# Editing a minibinder against a DUF7660 protein

Target, a DUF7660 domain-containing protein from Bacteroidota: MGNNTLPEEVTDRKSFVEFCNSLRTEFNADNDSWKNNTLSTFLEALESYANDIQGYYNNNHLGINADIPTWRTFAAILRGASIYE

Starting binder, 92 residues: MEEFRRLHREFLRLYEAAISRPDFSAELKARLRRQGERGIAQSERLLRRVEAAGGRDPALLRELVMLAIYTLEVLHVAVGRAEREEAERRAQ

Here is the predicted structure of the unmutated complex.
Amino acid sequence: MGNNTLPEEVTDRKSFVEFCNSLRTEFNADNDSWKNNTLSTFLEALESYANDIQGYYNNNHLGINADIPTWRTFAAILRGASIYE
Amino acid sequence: MEEFRRLHREFLRLYEAAISRPDFSAELKARLRRQGERGIAQSERLLRRVEAAGGRDPALLRELVMLAIYTLEVLHVAVGRAEREEAERRAQ
């Protein structure tokens, strides 16, 4: 059975919806595990992580251009926003 | 469990290197320490749940690997930001 746990595995709208369900389930099970567990802190982290993620892709030679909107990049940014400071 | 351990070791190596950077200010190191310690705490909480379920629950083991991937990725992003901030400071 496949699992959309990696950003590379989030490739279409359906897998993105499944990813969002996974993210919501995690939050509901243990919201204290998220540093950014209010709407305001999550949106702030979302902005910061979206701004910073290209540096990670460049520094690790992943060949990913975050300026190209893809489901995988959206999922990666949402995931990072839960804990990024 | 093998994949989690590999990724978590990589995370810890990056974490220790980052907070030991002599070229980072104390403020940058403190921010990176907070970021890395959140990843460690999340990993410990989930590992306790995995063990409490007997160590063989495939959904929890998958969550553990997923957490290892994301905490490592977030730390890479945080270190990259710190490096850019330090480079900008030096250019002034």

The binder's second helix lies along target Asp30, Ser33, Lys35 and the terminal stretch from Ile83 to Glu85. Its third helix covers target Tyr49, Ile53 and Tyr56, forms salt bridges with Asp52 and reaches the loop around Leu6. All structures and binding effects here are computed estimates, still to be confirmed by experiment.

## Q42E/V74T

What happens when the binder takes on Q42E/V74T?

Prediction: Affinity is much lower, and no reliable pose emerges. In the starting design, Gln42 hydrogen-bonds to the backbone of target Ser33, while Val74 sits against target Tyr49, Ile83 and Tyr84. Threonine's hydroxyl may suit that hydrophobic patch poorly, but either edit could be responsible.

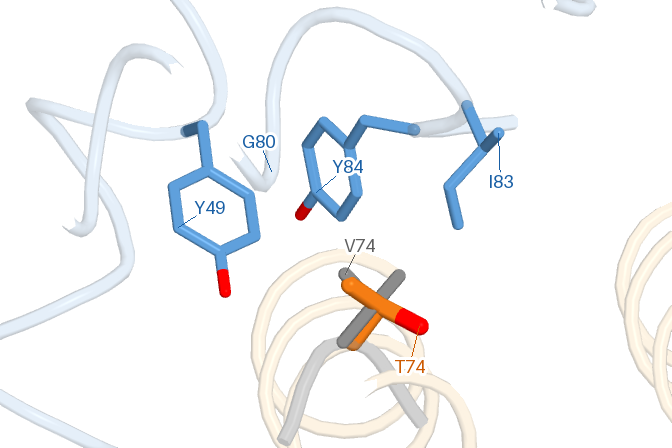
V74T beside target Tyr49, Ile83 and Tyr84, with the old side chain gray, the new one orange and target residues blue. In every panel, a dashed line is a polar contact in that particular model; the text goes by what most predictions agree on, which may be fewer bonds.

## R13A

How does R13A affect binding?

Prediction: The edit is tolerated, leaving predicted affinity about the same. Neither arginine nor alanine makes lasting target contact from this first-helix position. The starting design remains the current lead.

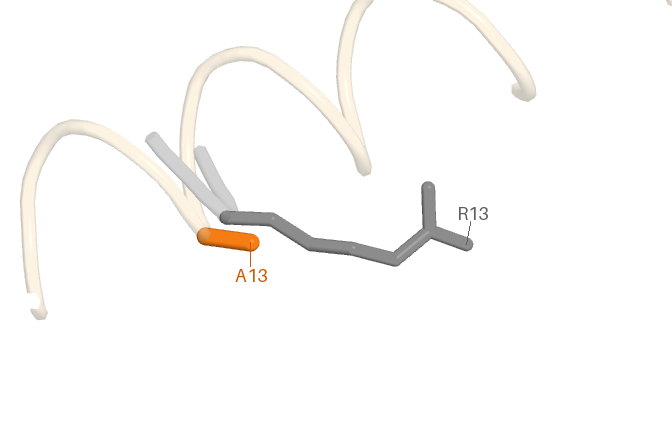
R13A, with no target residue near enough to show.

## E73F

What does E73F do?

Prediction: It is severely damaging, and the model cannot settle on a binding pose. Binder Glu73 rests against target Tyr56. Although aromatic rings often pair well, a rigid phenylalanine may fit here less readily than flexible, polar glutamate.

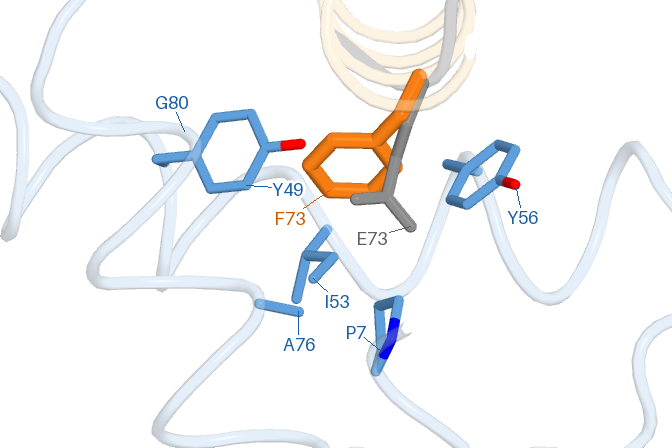
E73F overlaid on the earlier pose, near target Tyr49, Ile53 and Tyr56.

## Q35K/R38P

How does the Q35K/R38P variant fare?

Prediction: Affinity falls steeply, with no dependable pose. Binder Gln35 normally hydrogen-bonds to the backbone of target Ile83 and Glu85, and Arg38 forms a salt bridge with Glu85. Proline probably disrupts the second helix, though its effect cannot be separated from the lysine's.

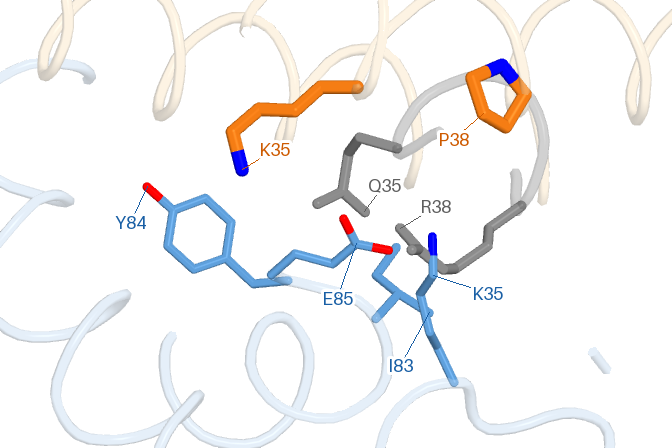
Q35K/R38P near target Lys35, Ile83, Tyr84 and Glu85.

## Q35E/R38Y

What about Q35E/R38Y at the same positions?

Prediction: The pair is tolerated, with little net change, and is not kept. Binder Glu35 retains the backbone bond to target Glu85 and gains a salt bridge with target Lys35, but sits near Glu85's like charge. Tyr38 gives up arginine's salt bridge, instead bonding to the backbone of target Ser33 and lying against Lys35 and Ile83. Gains and losses plausibly cancel.

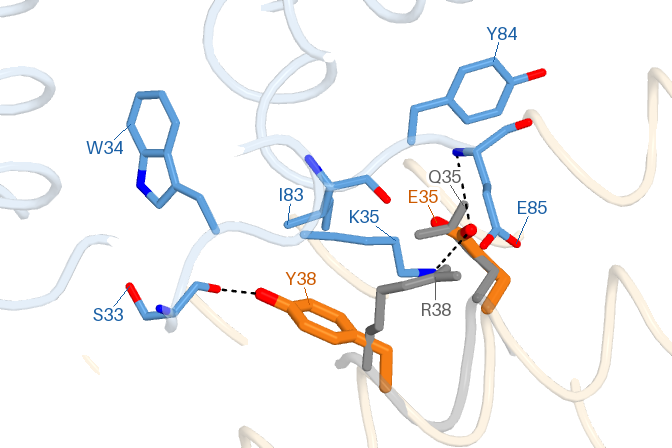
Q35E/R38Y beside target Ser33, Lys35, Ile83 and Glu85.

## E16R

What follows from the charge reversal E16R?

Prediction: Affinity is higher, and this variant becomes the current lead. Neither side chain has a persistent target contact. Elsewhere, binder Arg38 gains hydrogen bonds to target Asn36 and the Ile83 backbone, while Tyr70 loses its bond to the target's Thr5 backbone. Any benefit seems indirect, perhaps through added positive charge facing an acidic target.

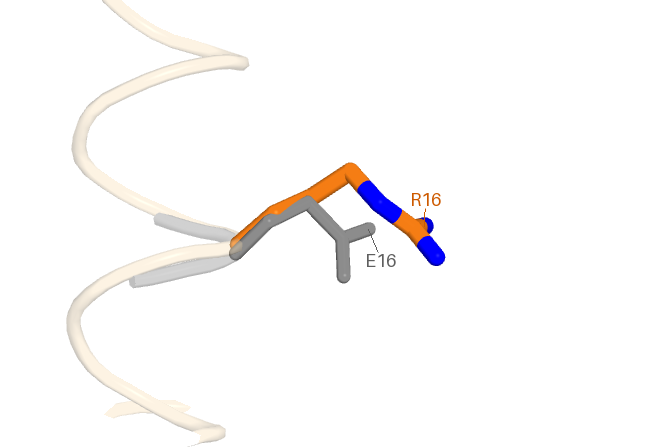
E16R, with no target residue in range of the view.

## V77I

What difference does V77I make?

Prediction: Affinity is far lower than the current lead's. Binder Ile77 touches the same target residues as valine: Tyr49, Asp52, Ile53, Tyr56 and Tyr84. The contacts alone do not explain the drop, but a snug pocket may lack room for the extra carbon.

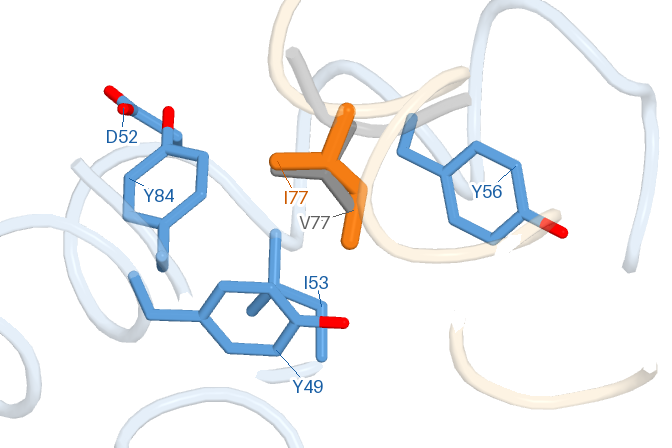
V77I among target Tyr49, Asp52, Ile53, Tyr56 and Tyr84.

## Q42S/Y70L

How does Q42S/Y70L compare with the current lead?

Prediction: Affinity is essentially unchanged, so the lead stays. Binder Gln42, which in this lead bonds to target Glu26 and leans on Ile83, becomes a serine that only grazes the surface. Leu70 keeps tyrosine's contact with target Arg79 and adds Ile83, possibly compensating.

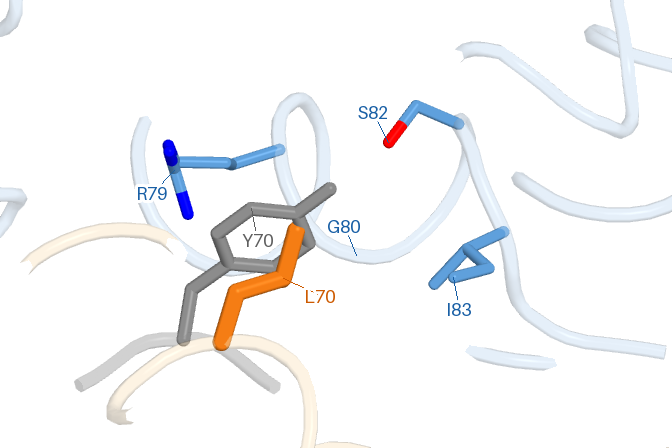
Y70L near target Arg79, Gly80, Ser82 and Ile83.

## G39A/Q42R

Where does G39A/Q42R leave the design?

Prediction: The pair is very damaging. Binder Arg42 turns the hydrogen bond with target Glu26 into a salt bridge, but approaches positively charged target Arg79. Ala39 loses glycine's faint contact with target Ile83, and binder Gln35 lets go of Ile83 and Tyr84. Repulsion or crowding may outweigh the new bridge.

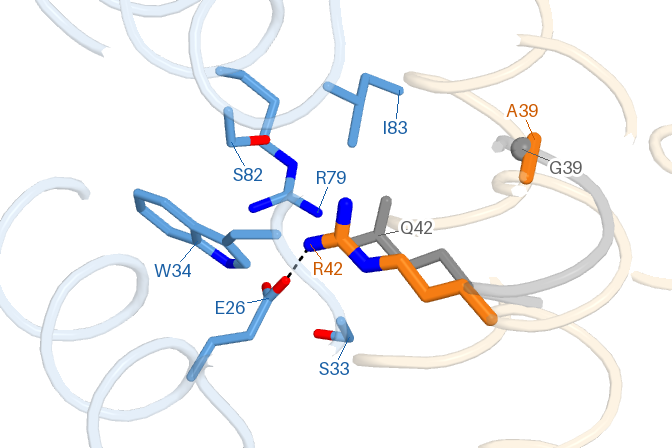
G39A/Q42R near target Glu26, Ser33, Arg79 and Ile83.

## R49M/V65F

What is the effect of R49M/V65F?

Prediction: Affinity is lower. Neither binder position holds a steady target contact before or after, so the interface offers no explanation. Losing a charge or adding bulk might disturb the binder's own helices.

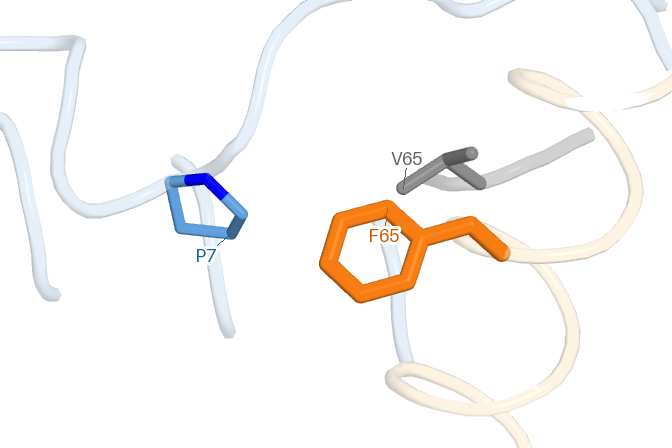
V65F with target Pro7 nearby.

## E3H/Q42M

How does the binder respond to E3H/Q42M?

Prediction: These edits together are damaging. Met42 still lies against target Ile83 but cannot reproduce glutamine's hydrogen bond to Glu26. Binder position 3 stays clear of the target. Since the Ser42 variant also lacks that bond and is tolerated, its loss is an incomplete explanation.

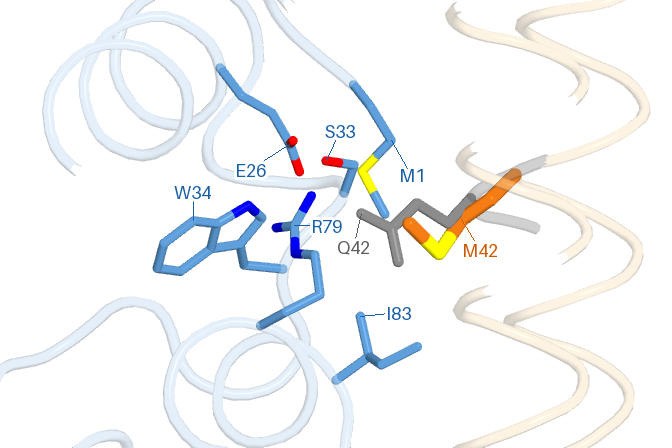
Q42M near target Glu26, Ser33, Arg79 and Ile83.

## R45N/A78S

What comes of R45N/A78S?

Prediction: The variant has lower affinity. Binder Arg45 forms a salt bridge with target Asp30 and touches Asp32 and Ser33, whereas shorter, neutral asparagine merely touches Asp30. Position 78 brushes target Tyr84 either way. The lost charge pair is a likely contributor, though binder Arg38 and Val74 also shed contacts.

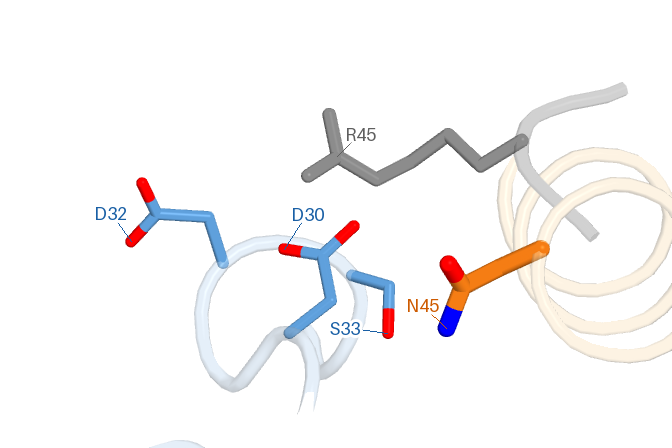
R45N beside target Asp30, Asp32 and Ser33.

## M66K/E73F

What happens when M66K is combined with E73F?

Prediction: Affinity is lower than the current lead's. Binder Lys66 keeps methionine's contact with target Leu6 and adds a backbone hydrogen bond to Asn4. This time a pose holds, with Phe73 against target Tyr56 as glutamate was. Given its earlier result, E73F is a suspect, although these contacts reveal no clear fault.

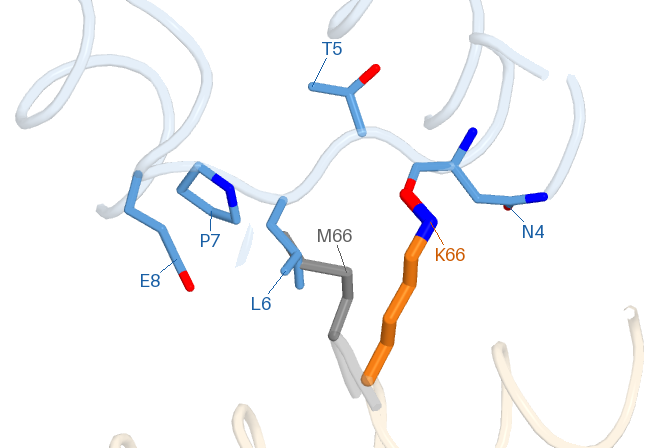
M66K along target Asn4, Thr5 and Leu6.

## L46E/L67A

How does replacing two leucines with L46E/L67A turn out?

Prediction: The pair is strongly advantageous and joins E16R in the current lead. Neither position contacts the target steadily, before or after. However, binder Arg45 now rests against target Asp30, and Tyr70 reaches target Ile83. Removing the leucines may let the helices settle differently, but the mechanism and each edit's share are unknown.

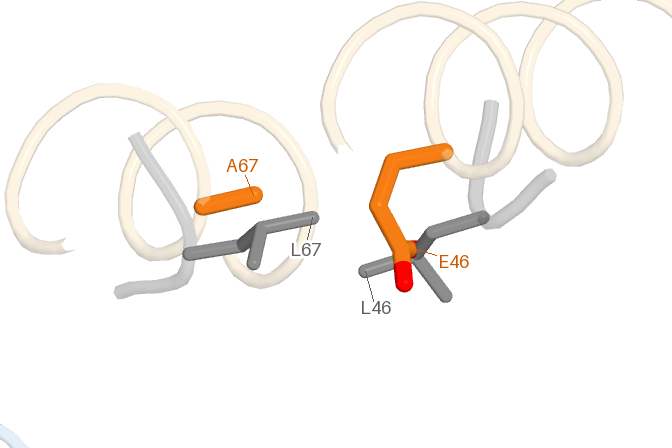
L46E/L67A, with no target residue close enough to appear.

## R31D/M66F

What does R31D/M66F do to the current lead?

Prediction: Affinity drops sharply, and the pose becomes unreliable. Binder Arg31 only skims target Glu85, but aspartate would bring a like charge toward it. Met66 lies along target Asn4, Thr5 and Leu6, where a stiff ring may fit poorly. Either edit could account for the loss.

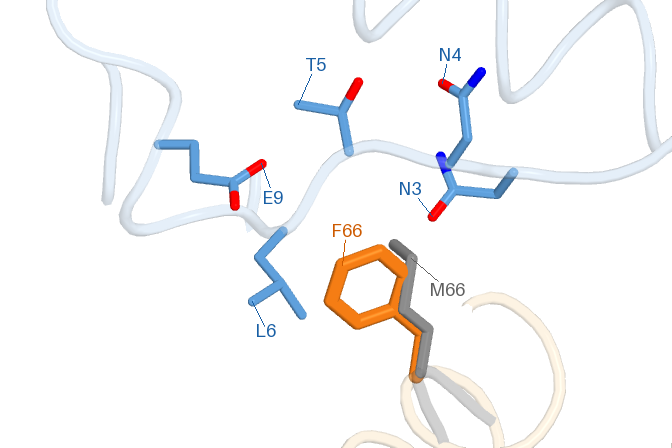
M66F superimposed on the earlier pose, beside target Asn4, Thr5 and Leu6.

## R62F

How does R62F perform?

Prediction: This single edit is highly damaging. Binder Arg62 hydrogen-bonds to the backbone of target Asn4 and forms a salt bridge with Glu9. Phenylalanine can do neither and only grazes target Asn3 and Asn4, suggesting that arginine's polar tip anchors this end of the site.

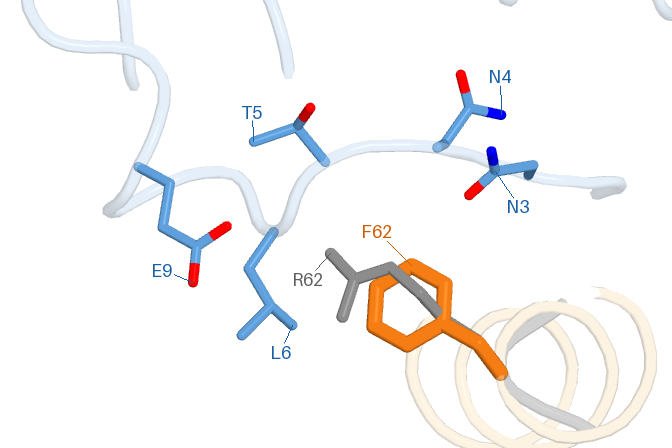
R62F near target Asn3, Asn4 and Glu9.

## M66E/Y70F

What is the outcome of M66E/Y70F?

Prediction: Affinity is lower. Binder Glu66 loses methionine's contact with target Thr5 and sits near negatively charged target Glu9, while binder Arg62 loses its bond to Asn4. Phe70 keeps target Arg79 and Ile83 and adds Gly80. Repulsion at position 66 looks the likelier cause, though neither edit is tested alone.

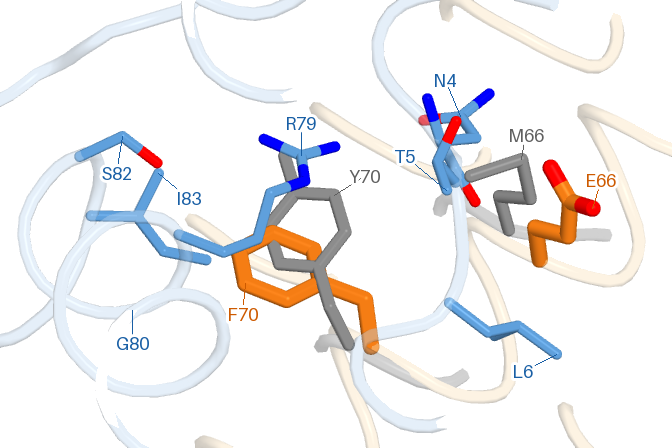
M66E/Y70F near target Asn4, Leu6, Arg79 and Ile83.

## H76Y

What does H76Y change?

Prediction: The edit is tolerated, with affinity about level, and is not adopted. Like histidine, binder Tyr76 lies against target Tyr56, and it also reaches Asn60. There appears to be room for the larger ring but little to gain.

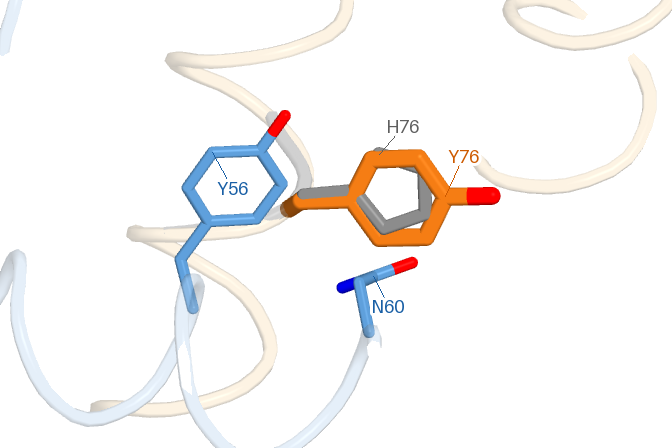
H76Y beside target Tyr56 and Asn60.

## What does this target want from a binder?

The best design overall carries E16R/L46E/L67A, with a confidently modelled interface and much higher predicted affinity than the start.

Final sequence: MEEFRRLHREFLRLYRAAISRPDFSAELKARLRRQGERGIAQSERELRRVEAAGGRDPALLRELVMAAIYTLEVLHVAVGRAEREEAERRAQ

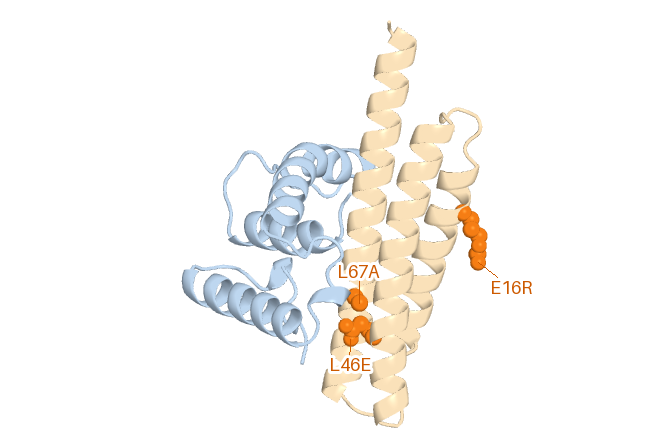
The final complex, with the target pale blue, the binder pale orange and side chains that differ from the start as orange spheres.

The predictions favor a compact hydrophobic center: binder Val74 and Val77 against target Tyr49 and Tyr84, with Val77 also meeting Ile53 and Tyr56. Even isoleucine is disfavored at 77. Beside target Tyr56, glutamate is preferred to phenylalanine at binder position 73, while 76 accepts histidine or tyrosine. Met66 suits the target's N-terminal loop, although its replacements are tested only in pairs.

Around this center, the models favor arginines facing target acids. Binder Arg62 with Glu9 has the clearest support, and Arg45 with Asp30 has some. Arg34 with Glu85, and Arg81 and Arg84 with Asp52, persist but are untested. Binder Gln35, Arg38 and Gln42 supply hydrogen bonds to the target backbone, with some room for polar alternatives.

The results caution against proline in the second helix, extra bulk at the center and like charges near target Glu9 or Arg79. All the retained edits lie outside steady contact with the target, so the predictions favor preserving the contact residues while exploring the positions that support them.